Student: The target is an AMMECR1 domain-containing protein from Desulfovibrionales, paired with a 63-residue minibinder.

Target: MGVAFSLNDEERQWLSRLARESITTALEGREASPPPLPSALADGTLAQSLGSFVTLNKDGDLRGCIGNMVGREPLWRNVWRMARAAAFEDPRFPALDAAEWPHCSLHISVLGPLSPCPDPARIVIGRHGLLLRLGMRQGVFLPQVPVEQGWDLGQYLEHLCRKAGLPAGSWRDPQALLFWFESLVFEA

Starting binder: MKTKEEIIELAEKYAKRQAEMFGYDLEDSESMDVKIGKDTIDVHMKFNGEEIEVTMDVEWFPR

In silico complex, binder last:
């Protein structure tokens, strides 16, 4: 199990500028479309339909994080949309204002495919994100979350249950579906 | 200050975004029901017969 794609420096730099432009144009009150993907990048990872998350931090603290686990559009278009969503449409936070923006950092997560996790003991903290589904409930953590929180594997799984709105131990339920995935994360 | 109707609209918007995050197609939405409780807001949705529920903290929508 692993990530079957990569992003070279040019792709990361262009995508980073795209994400920042998405937020900047929105702060300016502009209804804007993304710039077109350069032809030099058209045959690469940015054109693939991959899930992505955009994470905004302000002074080291979470300020917004929105994304899609499943790629239904080219990665570059998804990042454009998720950057705006993270900045302005995360209900945990007020919409970002212009005075905040210089104090923020932005991270882009590009997701590999979801796969059933064959054995929870194989989960590697820092490498694997997790999605838990049981009944009508679902929850997800990106791979960096348990590292940032200082969780061991048991804590990771139990917090995932809480994230999904499920009782402690639900990840052991025979009807629970546990998926894992990897991602590439970089600062934009 | 938010009205109940405004809170319902915001909760529905977030629930739709969460469904999309998990890979559901909003064009397949069959129903959406919002329940505002003491501590949580729950949005129950149905997509091609599959039911999901998105739970929010009532404090996300202060009055």
């Amino acid at each position: 199990m692993g990530v079957a794609f990569s992003l070279n420096d040019e792709e990361r730099q262009w995508l980073s500028r795209l994400a920042r432009e998405s937020i900047t144009t929105a702060l300016e009150g502009r209804e804007a479309s993304p710039p077109p993907l350069p032809s030099a990048l058209a045959d690469g990872t940015l054109a693939q339909s991959l899930g992505s998350f955009v994470t905004l931090n302000k002074d080291g603290d979470l300020r917004g994080c929105i994304g899609n686990m499943v790629g239904r559009e080219p990665l570059w278009r998804n990042v454009w949309r998720m950057a705006r969503a993270a900045a302005f449409e995360d209900p945990r936070f007020p919409a970002l204002d212009a005075a905040e923006w210089p104090h923020c950092s932005l991270h882009i997560s590009v997701l590999g495919p979801l796969s059933p996790c064959p054995d929870p003991a194989r989960i590697v903290i820092g490498r694997h994100g997790l999605l838990l589904r049981l009944g009508m409930r679902q929850g997800v953590f990106l791979p960096q979350v348990p590292v940032e929180q200082g969780w061991d594997l048991g804590q990771y799984l139990e917090h995932l249950c809480r994230k999904a709105g499920l009782p402690a131990g639900s990840w052991r339920d025979p009807q629970a579906l546990l998926f894992w995935f990897e991602s590439l994360v970089f600062e934009a | 200050m938010k009205t109940k109707e405004e809170i319902i609209e915001l909760a529905e918007k977030y629930a739709k975004r969460q469904a999309e995050m998990f890979g559901y197609d909003l064009e397949d939405s069959e129903s959406m029901d919002v329940k505002i409780g003491k501590d949580t807001i729950d949005v129950h949705m149905k997509f091609n017969g599959e039911e999901i529920e998105v739970t929010m903290d009532v404090e996300w929508f202060p009055r």

Where is the site?

Tutor: The binder's first helix lies across target Phe53, Ile66, Pro91 and Val140, while its third strand pairs with the backbone of target Met136. The structures are computed, so every effect on binding is a prediction, not a measurement. Each step is compared with the parent, the best design so far.

Student: What does Ser31Ile do? The serine, in the first strand, has no lasting target contact.

Tutor: It ranks better and becomes the parent. Isoleucine makes no lasting contact either, but binder Leu10 and Lys13 now meet target Pro91, while Trp60 leaves it. Isoleucine favors strands, so it may act by steadying the fold.

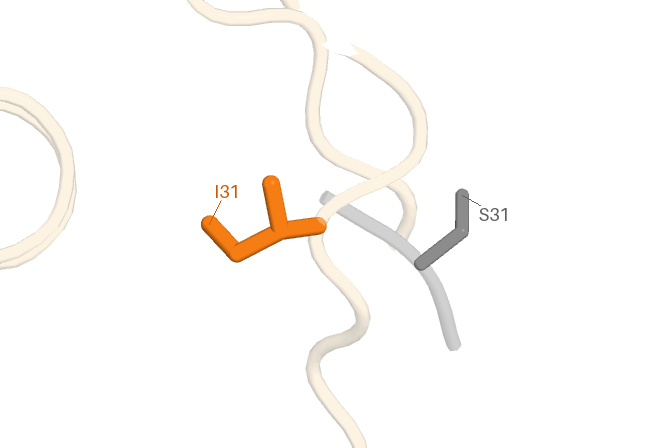
Ser31Ile, old side chain gray and new orange, with no target residue (blue in close-ups) near enough to draw. These views use one predicted model apiece and draw its polar contacts as dashes; some don't hold up in repeat predictions, and the text doesn't count them.

Student: And Ile52Pro/Glu53Asp? In the third strand, Ile52 grazes target Met136 and Gln138; Glu53 bonds to Met136's backbone and salt-bridges target Arg137.

Tutor: It ranks far worse, and no reliable binding arrangement emerges. Proline probably disrupts the pairing strand, though the shorter aspartate may contribute.

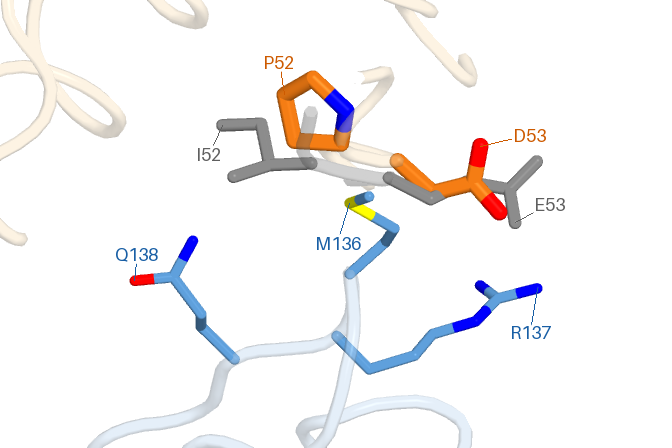
Ile52Pro/Glu53Asp beside target Met136, Arg137 and Gln138.

Student: What about Ile52Leu/Trp60Asp? That changes the same isoleucine and a loop tryptophan resting on target Arg92.

Tutor: The pair is predicted to be helpful and is carried forward. Both new residues keep their predecessors' contacts. Aspartate may suit the positive arginine, but neither edit is isolated.

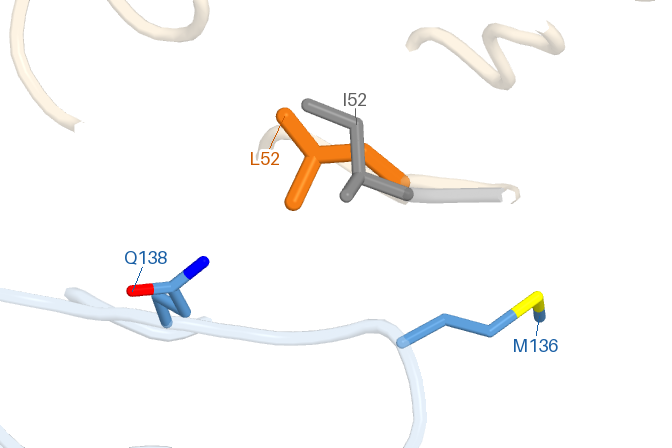
Ile52Leu near target Met136 and Gln138.

Student: How does Leu10Lys/Phe22Tyr/Glu51Val fare? Leu10 touches target Pro91, Glu51 touches target Met136, and Phe22 nestles against target Leu131, Gln138, Gly139 and Val140.

Tutor: It ranks worse. Tyr22 adds hydrogen bonds to the target backbone at Gly139 and Val140, Val51 keeps its contact, and Lys10 only skims Pro91. Lost packing or the cost of burying a hydroxyl might outweigh the new bonds.

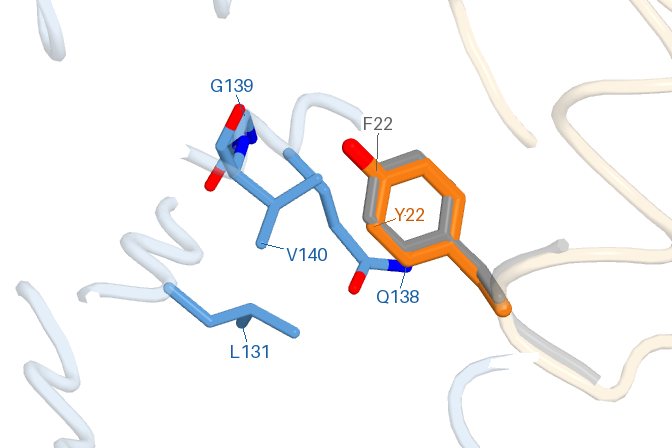
Phe22Tyr among target Leu131, Gln138, Gly139 and Val140.

Student: And Asp25Glu/Thr40Gly/Glu51Val? Asp25 brushes target Arg72, Thr40 has no regular target partner, and Glu51 lies on target Met136.

Tutor: This is predicted to be very damaging. Glu25 gains a salt bridge to Arg72 and Val51 stays on Met136, but binder Phe61 leaves target Pro91 and Arg92. A flexible glycine may loosen the second strand.

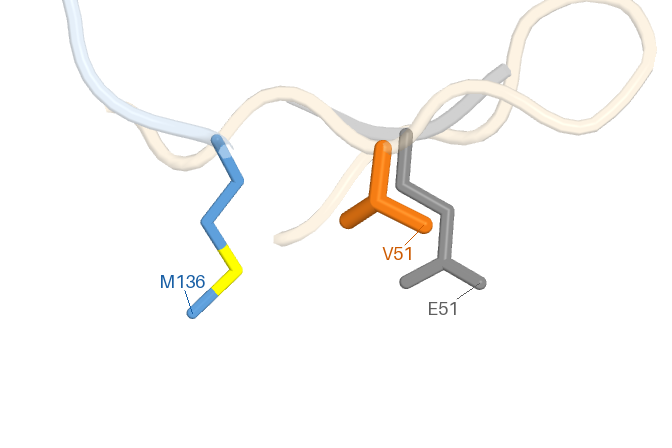
Glu51Val against target Met136.

Student: What of Lys13Arg/Met21Leu, in the helix? Lys13 touches target Pro91; Met21 contacts target Phe53 and Val140 and bonds backbone to backbone with target Met69.

Tutor: Together they are predicted to diminish binding. Those contacts all persist, and Leu21 adds packing against Met69, so the contacts don't explain the loss.

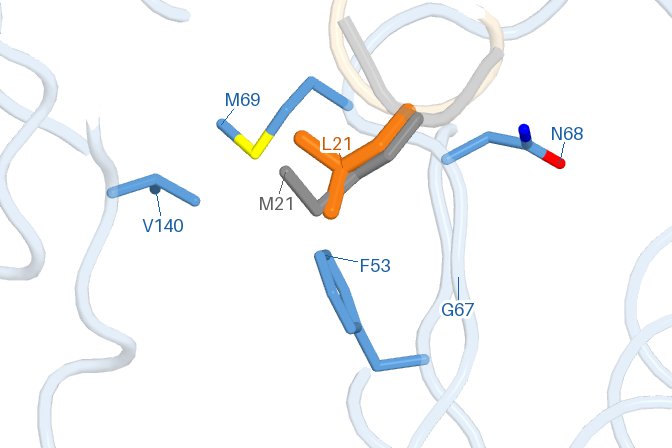
Met21Leu with target Phe53, Met69 and Val140.

Student: Leu52 only grazes target Met136 and Gln138. What happens with Leu52Trp?

Tutor: The design ranks worse, although tryptophan sits more fully against both. Its bulk may fit this strand position less comfortably than leucine or isoleucine.

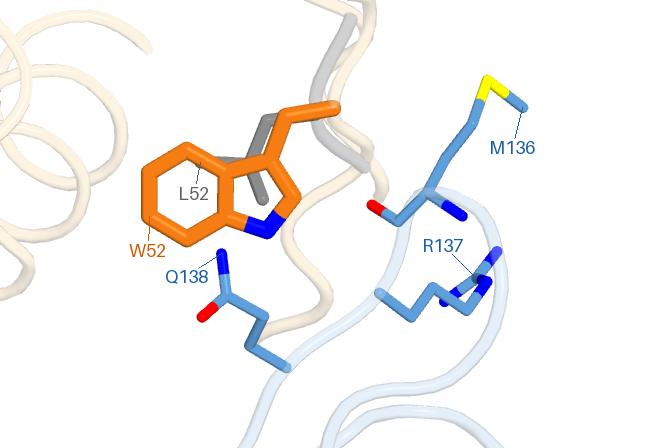
Leu52Trp beside target Met136, Arg137 and Gln138.

Student: And Gly23Tyr? Just past the helix, the glycine's backbone hydrogen-bonds to target Arg72.

Tutor: It is predicted to be very harmful. Tyrosine bonds to target Arg133 instead, and binder Tyr24 loses its bond to target Gln138. Glycine probably permits a turn that larger residues strain.

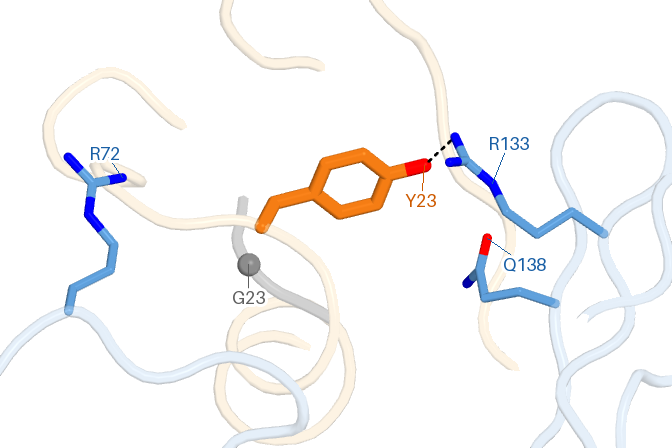
Gly23Tyr with target Arg72, Arg133 and Gln138.

Student: Asp42, in the second strand, salt-bridges target Arg137. How does Asp42Tyr do?

Tutor: It is predicted to be harmless, and the parent stays. Tyrosine lies against Arg137, while binder Thr55 switches its hydrogen bond from Arg137 to the backbone of target Lys163. Packing may compensate for the lost charge pair.

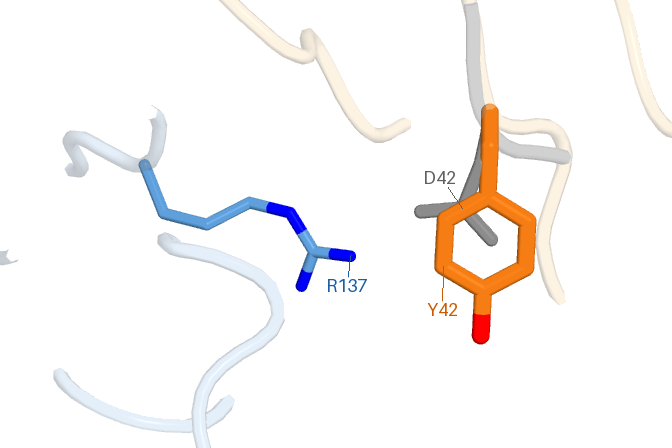
Asp42Tyr next to target Arg137.

Student: What about Phe22Leu, where the ring meets target Leu131 and Gln138 through Val140?

Tutor: It ranks about the same and isn't adopted. Leucine retains only Gln138, but binder Met21 gains contact with target Gly67 and Met69, perhaps making up the difference.

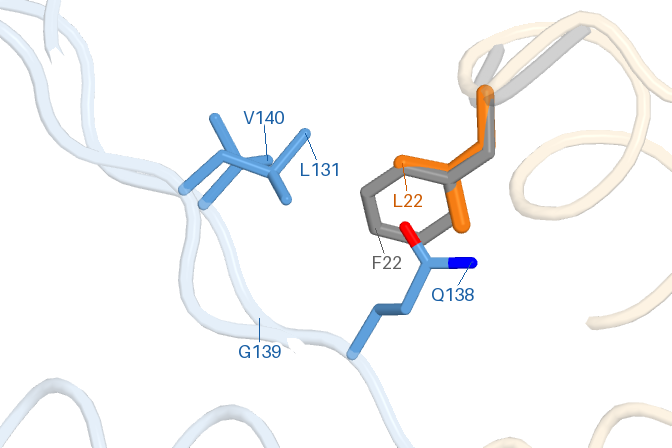
Phe22Leu among target Leu131, Gln138, Gly139 and Val140.

Student: And Arg17Tyr/Met21Gln/Asp39Ser? Arg17 lies on target Ile66 and salt-bridges target Glu89, Met21 meets target Phe53 and Val140, and Asp39 has no lasting contact.

Tutor: The combination is predicted to be harmful. Tyr17 touches target Ile66, Ala85 and Glu89, and binder Lys13 takes over the salt bridge. Gln21 keeps its backbone bond but loses Val140. A polar amide may suit that greasy patch poorly, though losing the arginine could also matter.

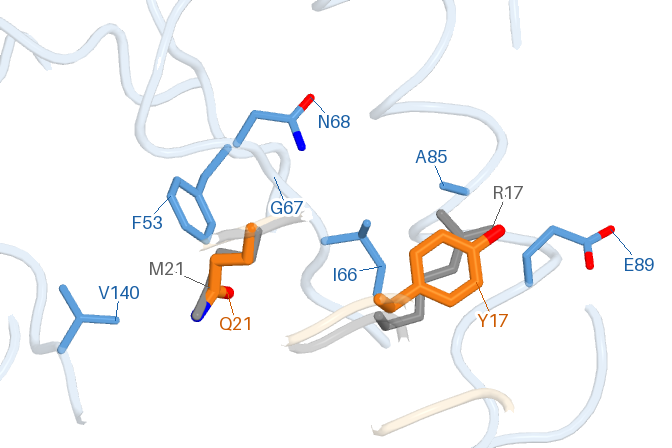
Arg17Tyr/Met21Gln with target Phe53, Ile66, Ala85, Glu89 and Val140.

Student: What comes of Met21Asn/Glu53Ile/Phe61Gln? Met21 occupies that patch, Glu53 engages target Met136 and Arg137, and Phe61 covers target Pro91 and Arg92.

Tutor: It ranks far worse, and the binder shifts position. Asn21 loses Val140, Ile53 trades the salt bridge for packing on Met136, and Gln61 and binder Asp60 let go of the target loop. Stripping hydrophobic side chains from 21 and 61 is a plausible cause.

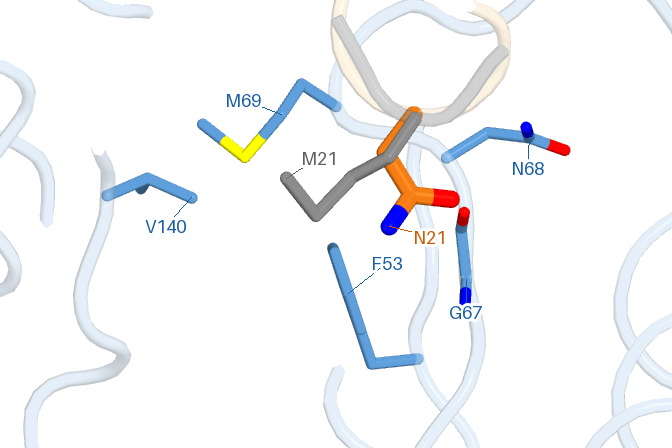
Met21Asn near target Phe53, Met69 and Val140.

Student: And Lys13Glu/Phe22Ile/Asp42Asn? The old residues meet target Pro91, the Leu131 patch and Arg137, respectively.

Tutor: These are predicted to be tolerated, leaving the parent unchanged. Glu13 still touches Pro91, Ile22 holds target Leu131 and Gln138, and Asn42 loses contact. That salt bridge again looks dispensable.

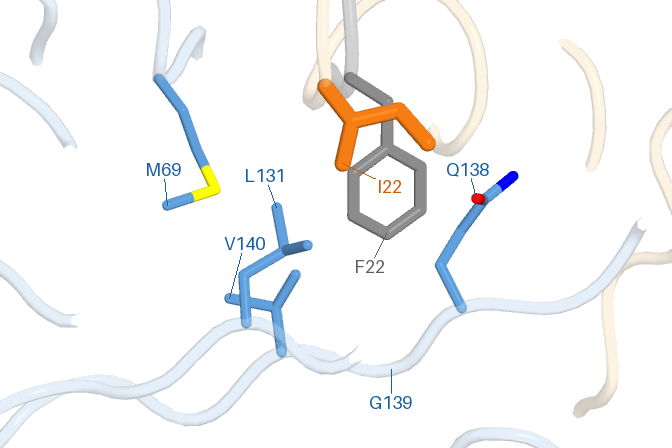
Phe22Ile with target Leu131, Gln138 and Val140.

Student: What does Met21Phe do, where methionine meets target Phe53 and Val140?

Tutor: The ranking hardly moves, so methionine stays. The ring keeps Val140 and the backbone bond, leaves Phe53, and reaches target Gly67, Asn68, Met69 and Leu111. Broader contact brings no evident gain.

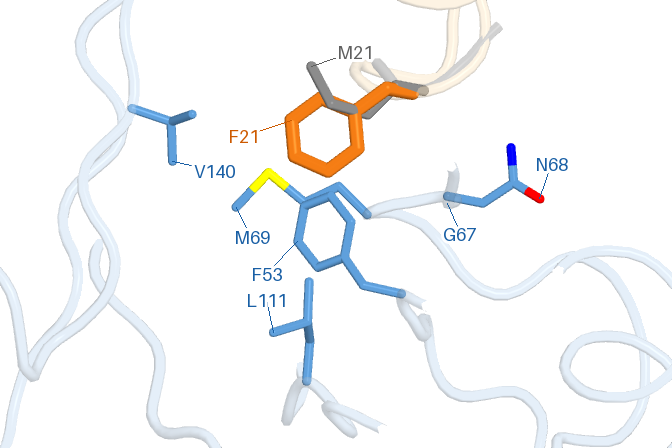
Met21Phe among target Phe53, Gly67, Asn68, Met69, Leu111 and Val140.

Student: How about Phe47Ile/Leu52Ile/Glu53Ile? Phe47 has no regular target partner, Leu52 skims target Met136 and Gln138, and Glu53 bonds to Met136's backbone and salt-bridges target Arg137.

Tutor: This is predicted to boost binding and becomes the parent. Contacts at 47 and 52 are unchanged. Ile53 gives up the salt bridge, keeps the backbone bond and rests against both Met136 and Arg137. Isoleucines may firm up the sheet, but no single edit can take credit.

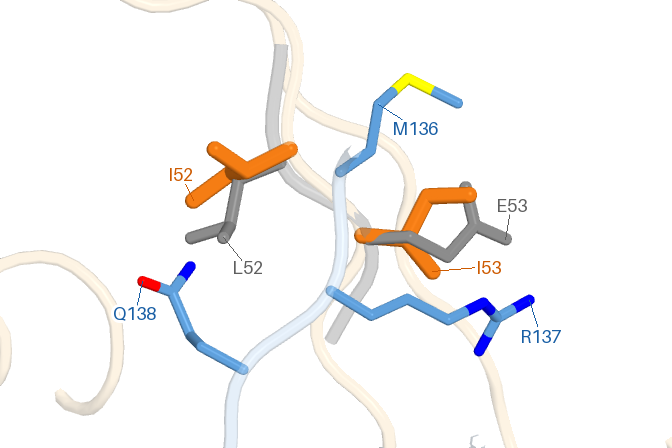
Leu52Ile/Glu53Ile beside target Met136, Arg137 and Gln138.

Student: And Phe22Asn, with the ring still against target Leu131 and Gln138 through Val140?

Tutor: It is predicted to diminish binding sharply. Asparagine turns to target Asn68 and the backbone of Met69. The binder shifts, and its Leu10 and Tyr14 leave target Pro91. Since leucine and isoleucine are tolerated at 22, hydrophobic character seems to matter more than the ring.

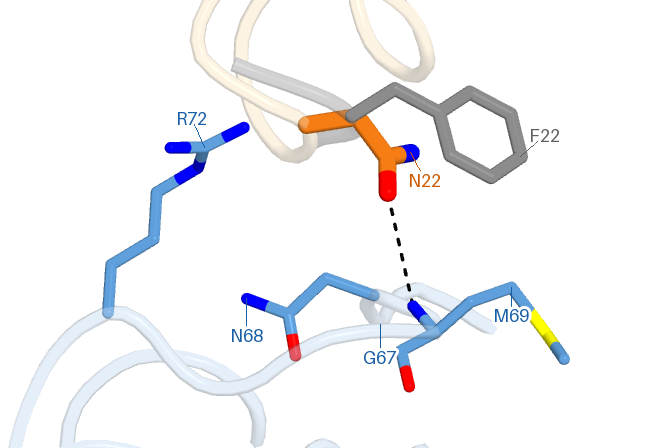
Phe22Asn with target Gly67, Asn68, Met69 and Arg72.

Student: What about Met21Ala/Asp25Asn/Met32Lys? Met21 now touches target Phe53, Gly67 and Val140, while the others have no lasting contact.

Tutor: It ranks level with the parent, which stays. Ala21 loses that packing but keeps the backbone bond to target Met69. A large side chain thus seems optional here, and lost packing at 21 alone is unlikely to explain the glutamine and asparagine variants.

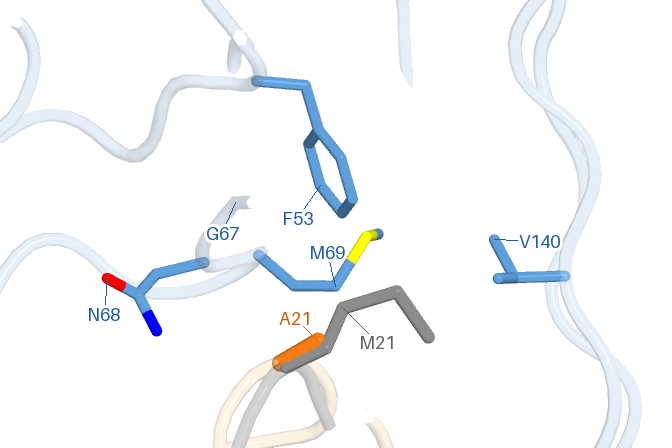
Met21Ala near target Phe53, Gly67, Met69 and Val140.

Student: Which design is best overall?

Tutor: The one carrying Ser31Ile/Phe47Ile/Glu53Ile/Trp60Asp, with position 52 back at isoleucine. It ranks far better than the start, with a confidently modelled interface.

Final binder: MKTKEEIIELAEKYAKRQAEMFGYDLEDSEIMDVKIGKDTIDVHMKINGEEIIVTMDVEDFPR

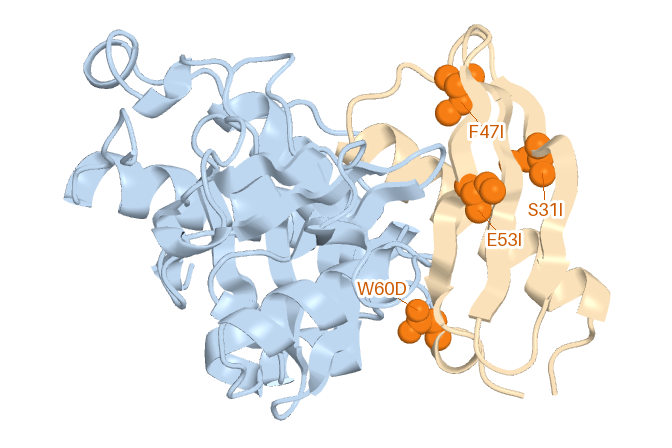
The final complex, target pale blue and binder pale orange, with side chains that differ from the start as orange spheres.

Student: So what does this target want from a binder?

Tutor: The predictions favor a hydrophobic residue at binder position 22, facing target Leu131 and Gln138, followed by glycine at 23. Backbone bonds join binder 21 to target Met69 and binder 53 to target Met136. Position 21 accepts methionine, phenylalanine or, alongside other edits, alanine. The favored third strand has isoleucine at 53 and isoleucine or leucine at 52, and isoleucine also helps at 31, away from the interface.

In the best model, binder Leu10, Lys13, Tyr14, Asp60 and Phe61 cover the target's Pro91 and Arg92 loop, and binder Arg17 pairs with target Glu89, though none is tested alone.

The predictions disfavor asparagine at 22, tyrosine at 23 and tryptophan at 52. Less certainly, because those edits come in groups, they disfavor proline or glycine in the strands and polar replacements at 10, 21 and 61. An added hydrogen bond or salt bridge does not by itself signal better predicted binding.